User: How can a helical minibinder cover the exposed hydrophobic side chains of oomycete ribonuclease P/MRP protein subunit POP5 while satisfying the charges and backbone groups around them?

Target: MSAHHKFSLHVEHSYLKIAIFSEDGAAPVADVKQLKFALDNTLKTAFGVVGASASEFDILSFEKTLANNSEPSTALIRVQRGGLETLRGAITMCTTLNGKLCKLEVLHMGDSLMDMASGRFL

Starting binder: PSKEELYQALEEAAERLIRSHGRYIQESREGNPKAAKKWGKKKRKARREFRKASSRYVDYIRKHGTPEEVEYEEARYARTQ

Co-folded model of the target and the binder:
């Protein structure tokens, strides 16, 4: 992680792309707002309110699946620098979102928004 | 423009591409062909702008960076095209 910061003027965020696999194949939340709330709760459950406050994040995109398990929902998350591992840990331990059984998978992570925008990751 | 300004422009272009791609995918999945076409056009424009901003940033680094910085940014440029 630190090697990426040698050459950046103001690296304030890290980025995480996740896949969301739910039991019934449908998205466990309806929109970005519900996803943000569910992930906030997941983070607080895993690390308490104090631990969660160190991992402020927002959701840059949410590609909600409307099909069964053939295409999972995905989200691209921007998290405060230094909070990535805490958020990643909460996501890895997560078993439910919005009361539905889910598995969350980290697809990509890094400190470069440009990497997340490349054709390889979109 | 300064290094900071070029980097900021590149980040903004990346974010626009990410957001327009996400909207394109969502509208396509929901069966909204007019909206999907609109966001498809926006995504293609954002991709062109991202590539342009990437080129400008790496060109600046080629001119002004240390050999180590050039090596790092050339690698990032190559993997993001």
């Amino acid at each position: 992680m630190s090697a990426h910061h040698k050459f950046s003027l103001h690296v304030e965020h890290s980025y995480l792309k996740i896949a969301i696999f739910s039991e019934d194949g449908a998205a466990p939340v309806a929109d970005v707002k519900q996803l943000k709330f569910a992930l906030d709760n997941t983070l607080k459950t895993a690390f308490g309110v104090v631990g969660a406050s160190a991992s402020e994040f927002d959701i840059l995109s949410f590609e909600k699946t409307l099909a069964n398990n053939s295409e999972p929902s995905t989200a691209l998350i921007r998290v405060q620098r230094g909070g990535l591992e805490t958020l990643r840990g909460a996501i890895t331990m997560c078993t439910t979102l919005n009361g539905k059984l889910c598995k969350l998978e980290v697809l990509h992570m890094g400190d470069s928004l440009m990497d997340m925008a490349s054709g390889r990751f979109l | 423009p300064s290094k900071e300004e070029l980097y900021q422009a590149l980040e903004e272009a990346a974010e626009r591409l990410i957001r327009s791609h996400g909207r394109y995918i969502q509208e396509s999945r929901e069966g909204n062909p007019k909206a999907a076409k609109k966001w498809g056009k926006k995504k293609r424009k954002a991709r062109r702008e991202f590539r342009k901003a990437s080129s400008r940033y790496v060109d600046y680094i080629r001119k002004h960076g240390t050999p180590e910085e050039v090596e790092y940014e050339e690698a990032r440029y190559a993997r993001t095209q």

Reply: It needs both nonpolar packing and well-placed polar partners. Initially, its first helix runs across target Leu113, Met114 and Ala117 toward Glu63 and Lys64, while its third meets target Phe7 and Asp115. All structures here are modeled, so every binding effect is a prediction. Each step edits the parent, the best design so far.

User: What does Y7L/Q26E/E30K do?

Reply: Computed binding drops sharply. Binder position 7 stops packing against target Met114, and Glu26 trades a hydrogen bond to the target's Lys64 backbone for possible repulsion from its Asp31. The pose shifts too.

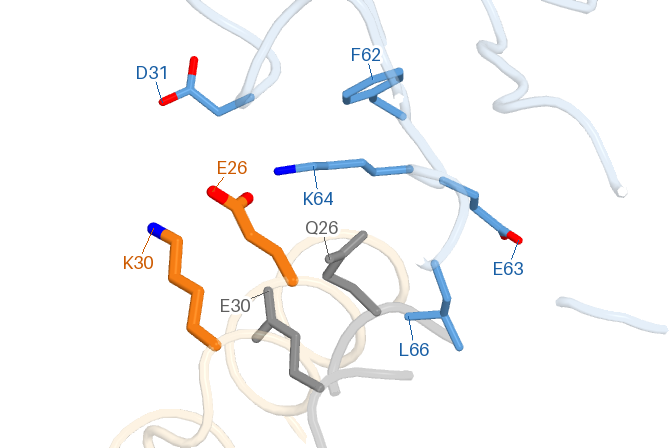
Q26E/E30K near target Asp31 and Lys64, with old side chains gray, new ones orange and target residues blue. The close-ups each come from a single predicted structure, whose polar contacts are dashed; the description keeps to bonds found in a majority of the models.

User: And H21L/R79Y?

Reply: This is expected to reduce affinity. The binder shifts, losing His21's packing against target Leu122 and Arg79's salt bridge to target Asp115. Both replacements merely graze the surface.

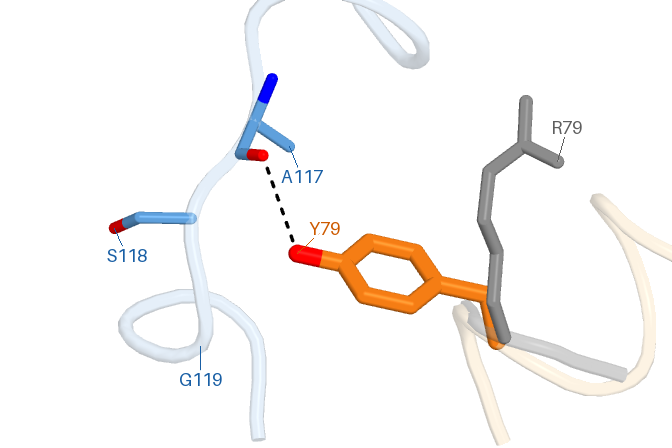
R79Y near target Ala117, Ser118 and Gly119, with the old binder overlaid on the new pose.

User: What about Q26Y/E69Y?

Reply: Computed binding falls steeply. Binder Tyr69 still meets target Phe7, but Tyr26 leaves target Lys64 for Asp31, and binder Arg29 releases the target's Glu63 backbone. Lost hydrogen bonds may contribute.

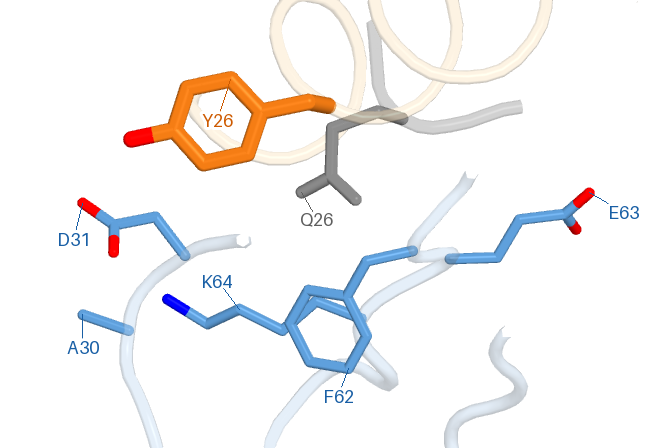
Q26Y near target Asp31, Glu63 and Lys64.

User: How does Y7L/H21K/Y72E fare?

Reply: Predicted affinity goes down. Binder Lys21 gains a hydrogen bond to the target's Leu122 backbone, but that apparently cannot replace the tyrosines' contacts with target Met114, His4 and Phe7.

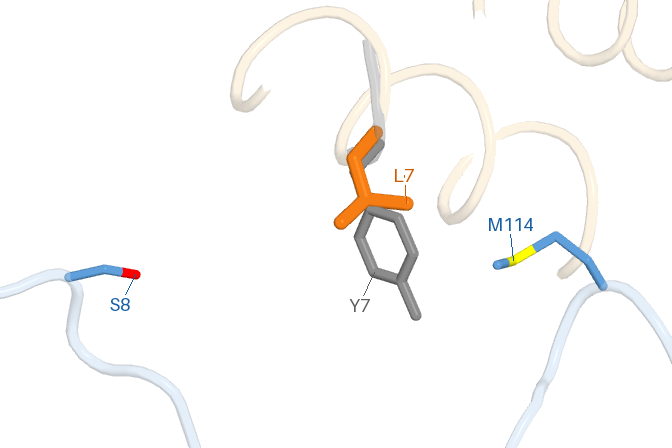
Y7L near target Ser8 and Met114.

User: What happens with R19L/R76Q?

Reply: Computed binding is about level, so the parent stays. Removing binder Arg19 sacrifices a hydrogen bond to the target's Leu60 backbone but also removes a like charge near its Arg78, perhaps an even trade. In the shifted pose, binder Gln76 still touches target Met114.

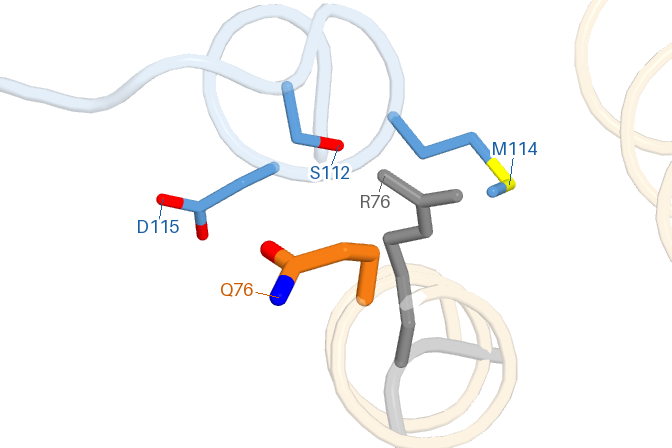
R76Q near target Ser112, Met114 and Asp115.

User: And L17R/E30I/R76Y?

Reply: Computed binding declines. Binder Arg17 and Tyr76 hydrogen-bond to target Ala117 and Ser112, respectively, but the third helix loses some packing against target Met114 and Asp115. Putting a charge beside hydrophobic target Leu122 may also cost something.

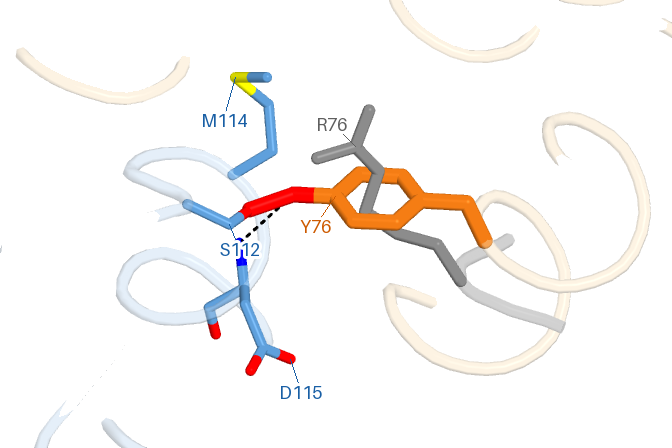
R76Y near target Ser112, Met114 and Asp115.

User: What comes of E4T/L17M/Q26Y?

Reply: Expected affinity hardly changes, and the parent stands. Binder Met17 lies against target Phe121 and Leu122, preserving nonpolar contact. Binder Tyr26 again gives up the bond to target Lys64, so that loss can apparently be tolerated or offset.

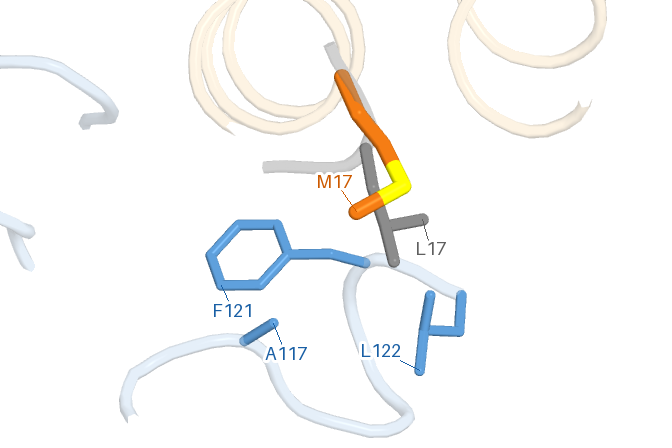
L17M near target Ala117, Phe121 and Leu122.

User: How about L17G/H21R/G22S?

Reply: Computed binding goes up, making this the parent. Binder Arg21 forms a salt bridge with target Glu63, and binder Ser22 rests against Ser61 on the same target strand. These gains plausibly outweigh the packing lost with binder Leu17, though no edit is isolated.

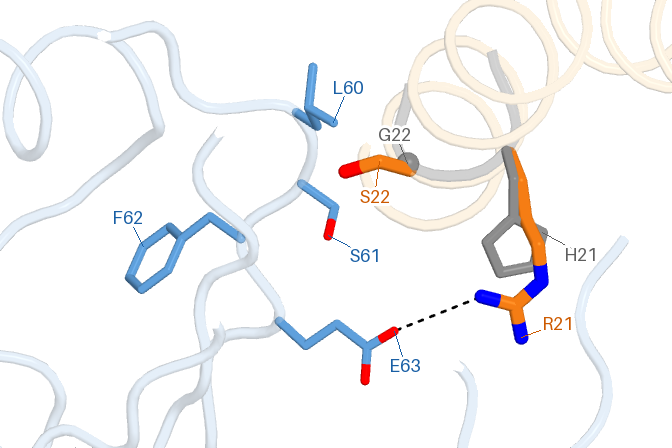
H21R/G22S near target Ser61 and Glu63, with the old binder overlaid on the new pose.

User: What does Q8A/E71A do?

Reply: It is expected to reduce affinity. Neither binder position has a steady target contact before or after. Binder Arg19 exchanges a salt bridge with target Asp58 for a backbone hydrogen bond, but the contacts offer no clear explanation.

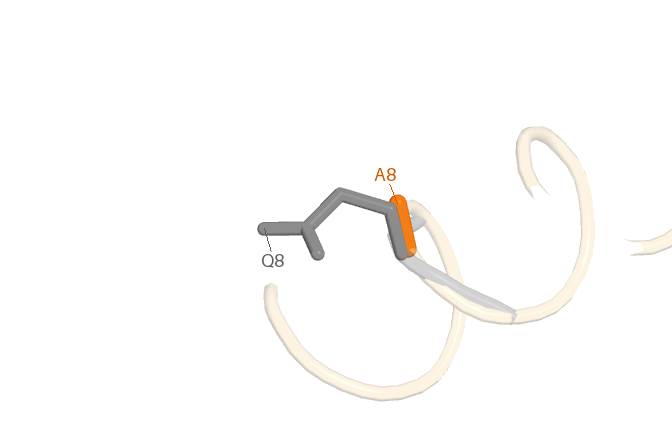
Q8A, with no target residue close enough to draw.

User: And I18F/R21E/R29K?

Reply: Computed binding goes down. Reversing the charge at binder position 21 breaks the bridge to target Glu63, and the shorter Lys29 loses the bond to the target's Lys64 backbone. Binder Phe18 still packs against target Leu76 and Leu113, so the polar losses are plausible causes.

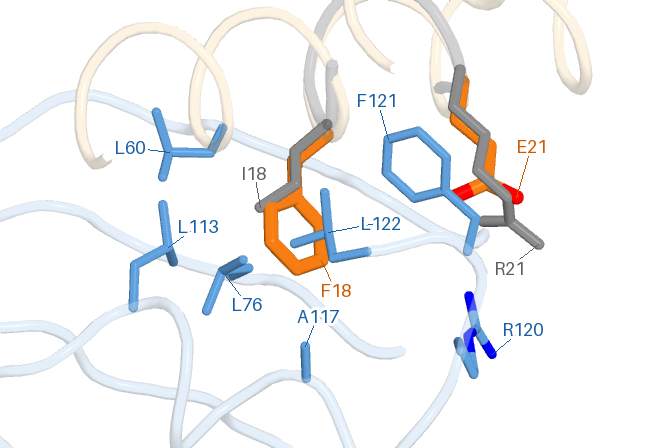
I18F/R21E near target Leu76, Leu113, Arg120 and Phe121.

User: What about E15R/E69M/R79A?

Reply: Lower affinity is predicted. Binder Glu15 pairs with target Arg78 in the parent, whereas Arg15 sets like charges together. The other edits remove contacts with target Phe7 and Asp115, and the pose moves.

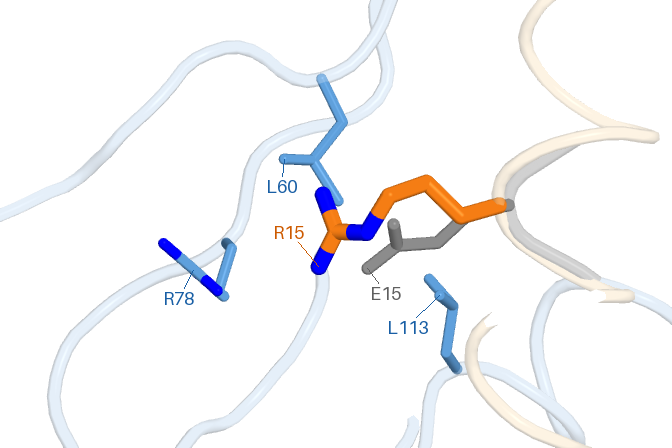
E15R near target Leu60, Arg78 and Leu113, with the old binder overlaid on the new pose.

User: How does L10G/S28A/Y77H turn out?

Reply: This step is expected to enhance affinity, and all three edits carry forward. Binder Gly10 only brushes target Met114, but binder Glu11 now hydrogen-bonds to that residue's backbone and binder Ala14 packs against it. Removing bulk may let these neighbors settle in. Binder positions 28 and 77 make no steady contact.

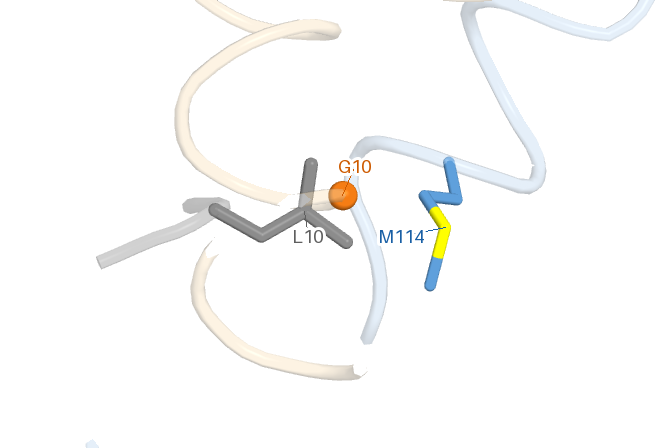
L10G beside target Met114.

User: What follows from E11G/R21V/E69V?

Reply: Computed binding plunges. Binder Gly11 cannot reproduce glutamate's hydrogen bonds to target Ser112 and the Leu113 and Met114 backbone. The valines lose the bridge to target Glu63 and packing against target Phe7, and the pose shifts.

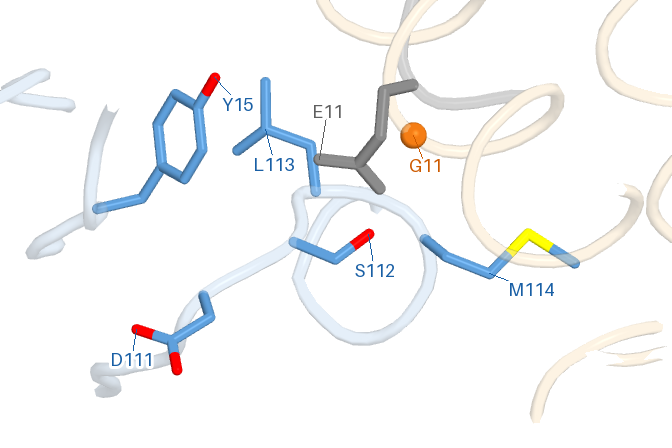
E11G near target Ser112, Leu113 and Met114.

User: And K3Y/R29A/F50Q?

Reply: A large loss of affinity is expected. Binder Tyr3 keeps contact with target Phe7 and Leu9, but Ala29 cannot reach target Lys64, Leu66 or Glu71. On the binder's second helix, polar Gln50 loses target Ala117 and probably suits the hydrophobic patch poorly.

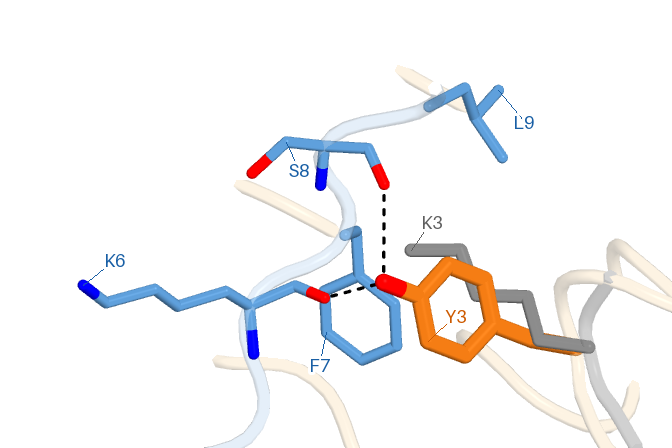
K3Y near target Phe7, Ser8 and Leu9.

User: What does E11M/A14L/Y72M do?

Reply: Computed binding goes far down. Binder Leu14 adds contact with target Phe121, but Met11 lacks the carboxylate that bonds to the target backbone, and Met72 loses tyrosine's contacts with target Ala3, His4, Phe7 and Asp115. Hydrophobicity seems a poor substitute for those specific fits.

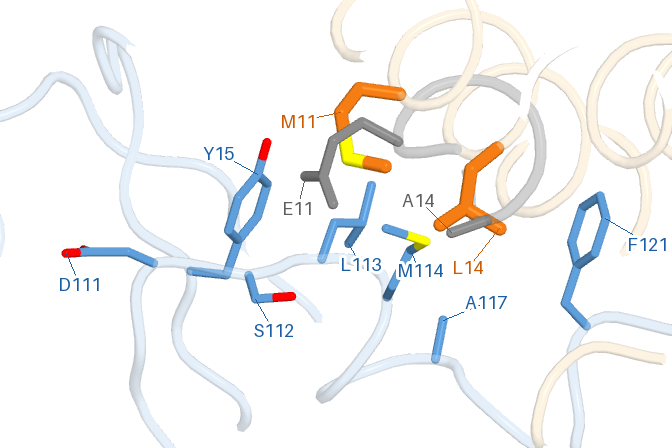
A14L/E11M near target Leu113, Met114 and Phe121.

User: How about Y7G/I25V/E69P?

Reply: This is expected to reduce affinity greatly. No reliable pose emerges, so the new contacts are unknown. Glycine removes the ring that lies against target His4, Leu9 and Met114, and proline may disturb the binder's third helix.

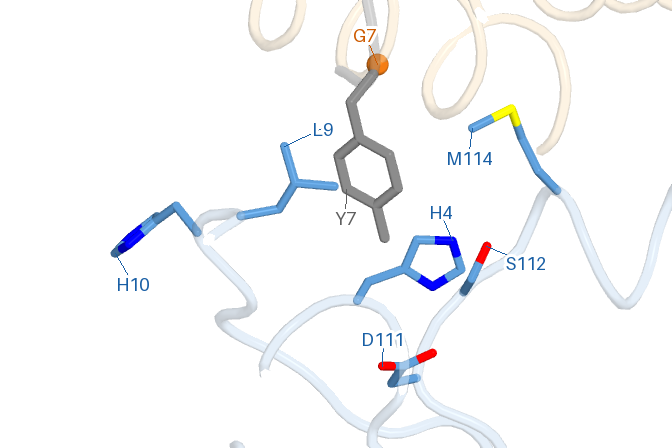
Y7G near target His4, Leu9 and Met114, with the variant overlaid on the parent's pose.

User: And G17L/K63E?

Reply: Computed binding rises, and both edits are kept. Restored binder Leu17 packs against target Leu122, while binder Arg21 bonds to that residue's backbone and binder Arg79 bridges to target Asp115. Binder Glu63 has no steady target contact, making leucine the likelier contributor, though the edits are not separated.

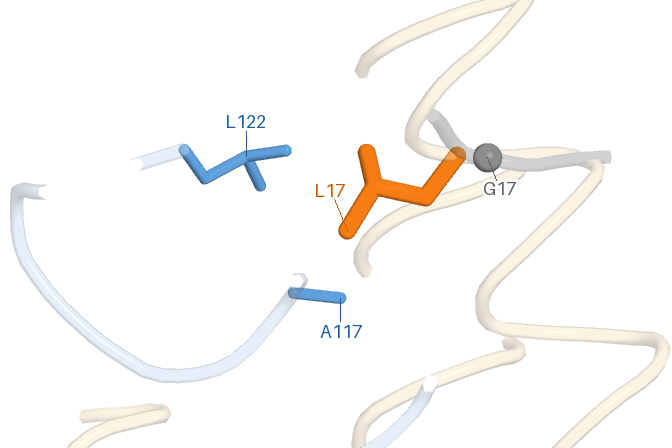
G17L near target Ala117 and Leu122.

User: Which design is best overall?

Reply: The one carrying L10G/H21R/G22S/S28A/K63E/Y77H, whose computed binding is far above the starting design's.

Final binder: PSKEELYQAGEEAAERLIRSRSRYIQEAREGNPKAAKKWGKKKRKARREFRKASSRYVDYIREHGTPEEVEYEEARHARTQ

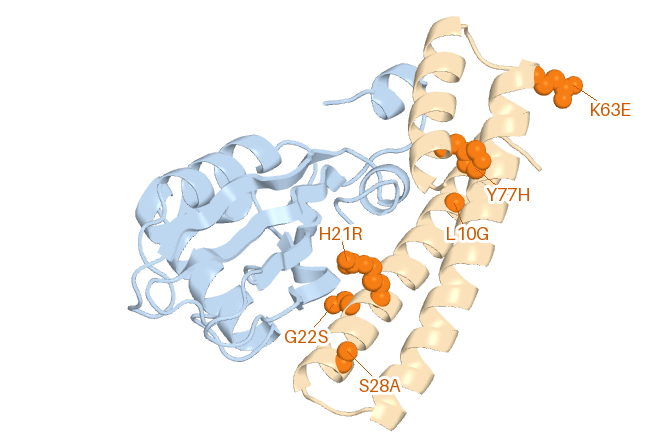
The final complex, with the target pale blue, the binder pale orange and side chains differing from the start as orange spheres.

User: What does this target want from a binder?

Reply: The predictions favor nonpolar cover for target Leu113, Met114, Ala117 and Leu122, supplied by binder Ala14, Leu17, Ile18 and Phe50, with little bulk at position 10. Aromatic binder Tyr7 and Tyr72 cover the target's N-terminal segment.

They also favor precise polar partners: binder Glu11 for the backbone where the target helix begins at Leu113, Ser22 for target Glu63, Arg21 for target Glu63 or the Leu122 backbone, Arg29 for the target's Lys64 backbone and Glu71, and Arg79 for target Asp115.

Because the edits come in groups, these assignments are inferences. The predictions argue against removing the interface tyrosines, making binder positions 11, 21 or 29 nonpolar, facing target Arg78 with another positive charge at binder position 15, or putting proline in a contacting helix.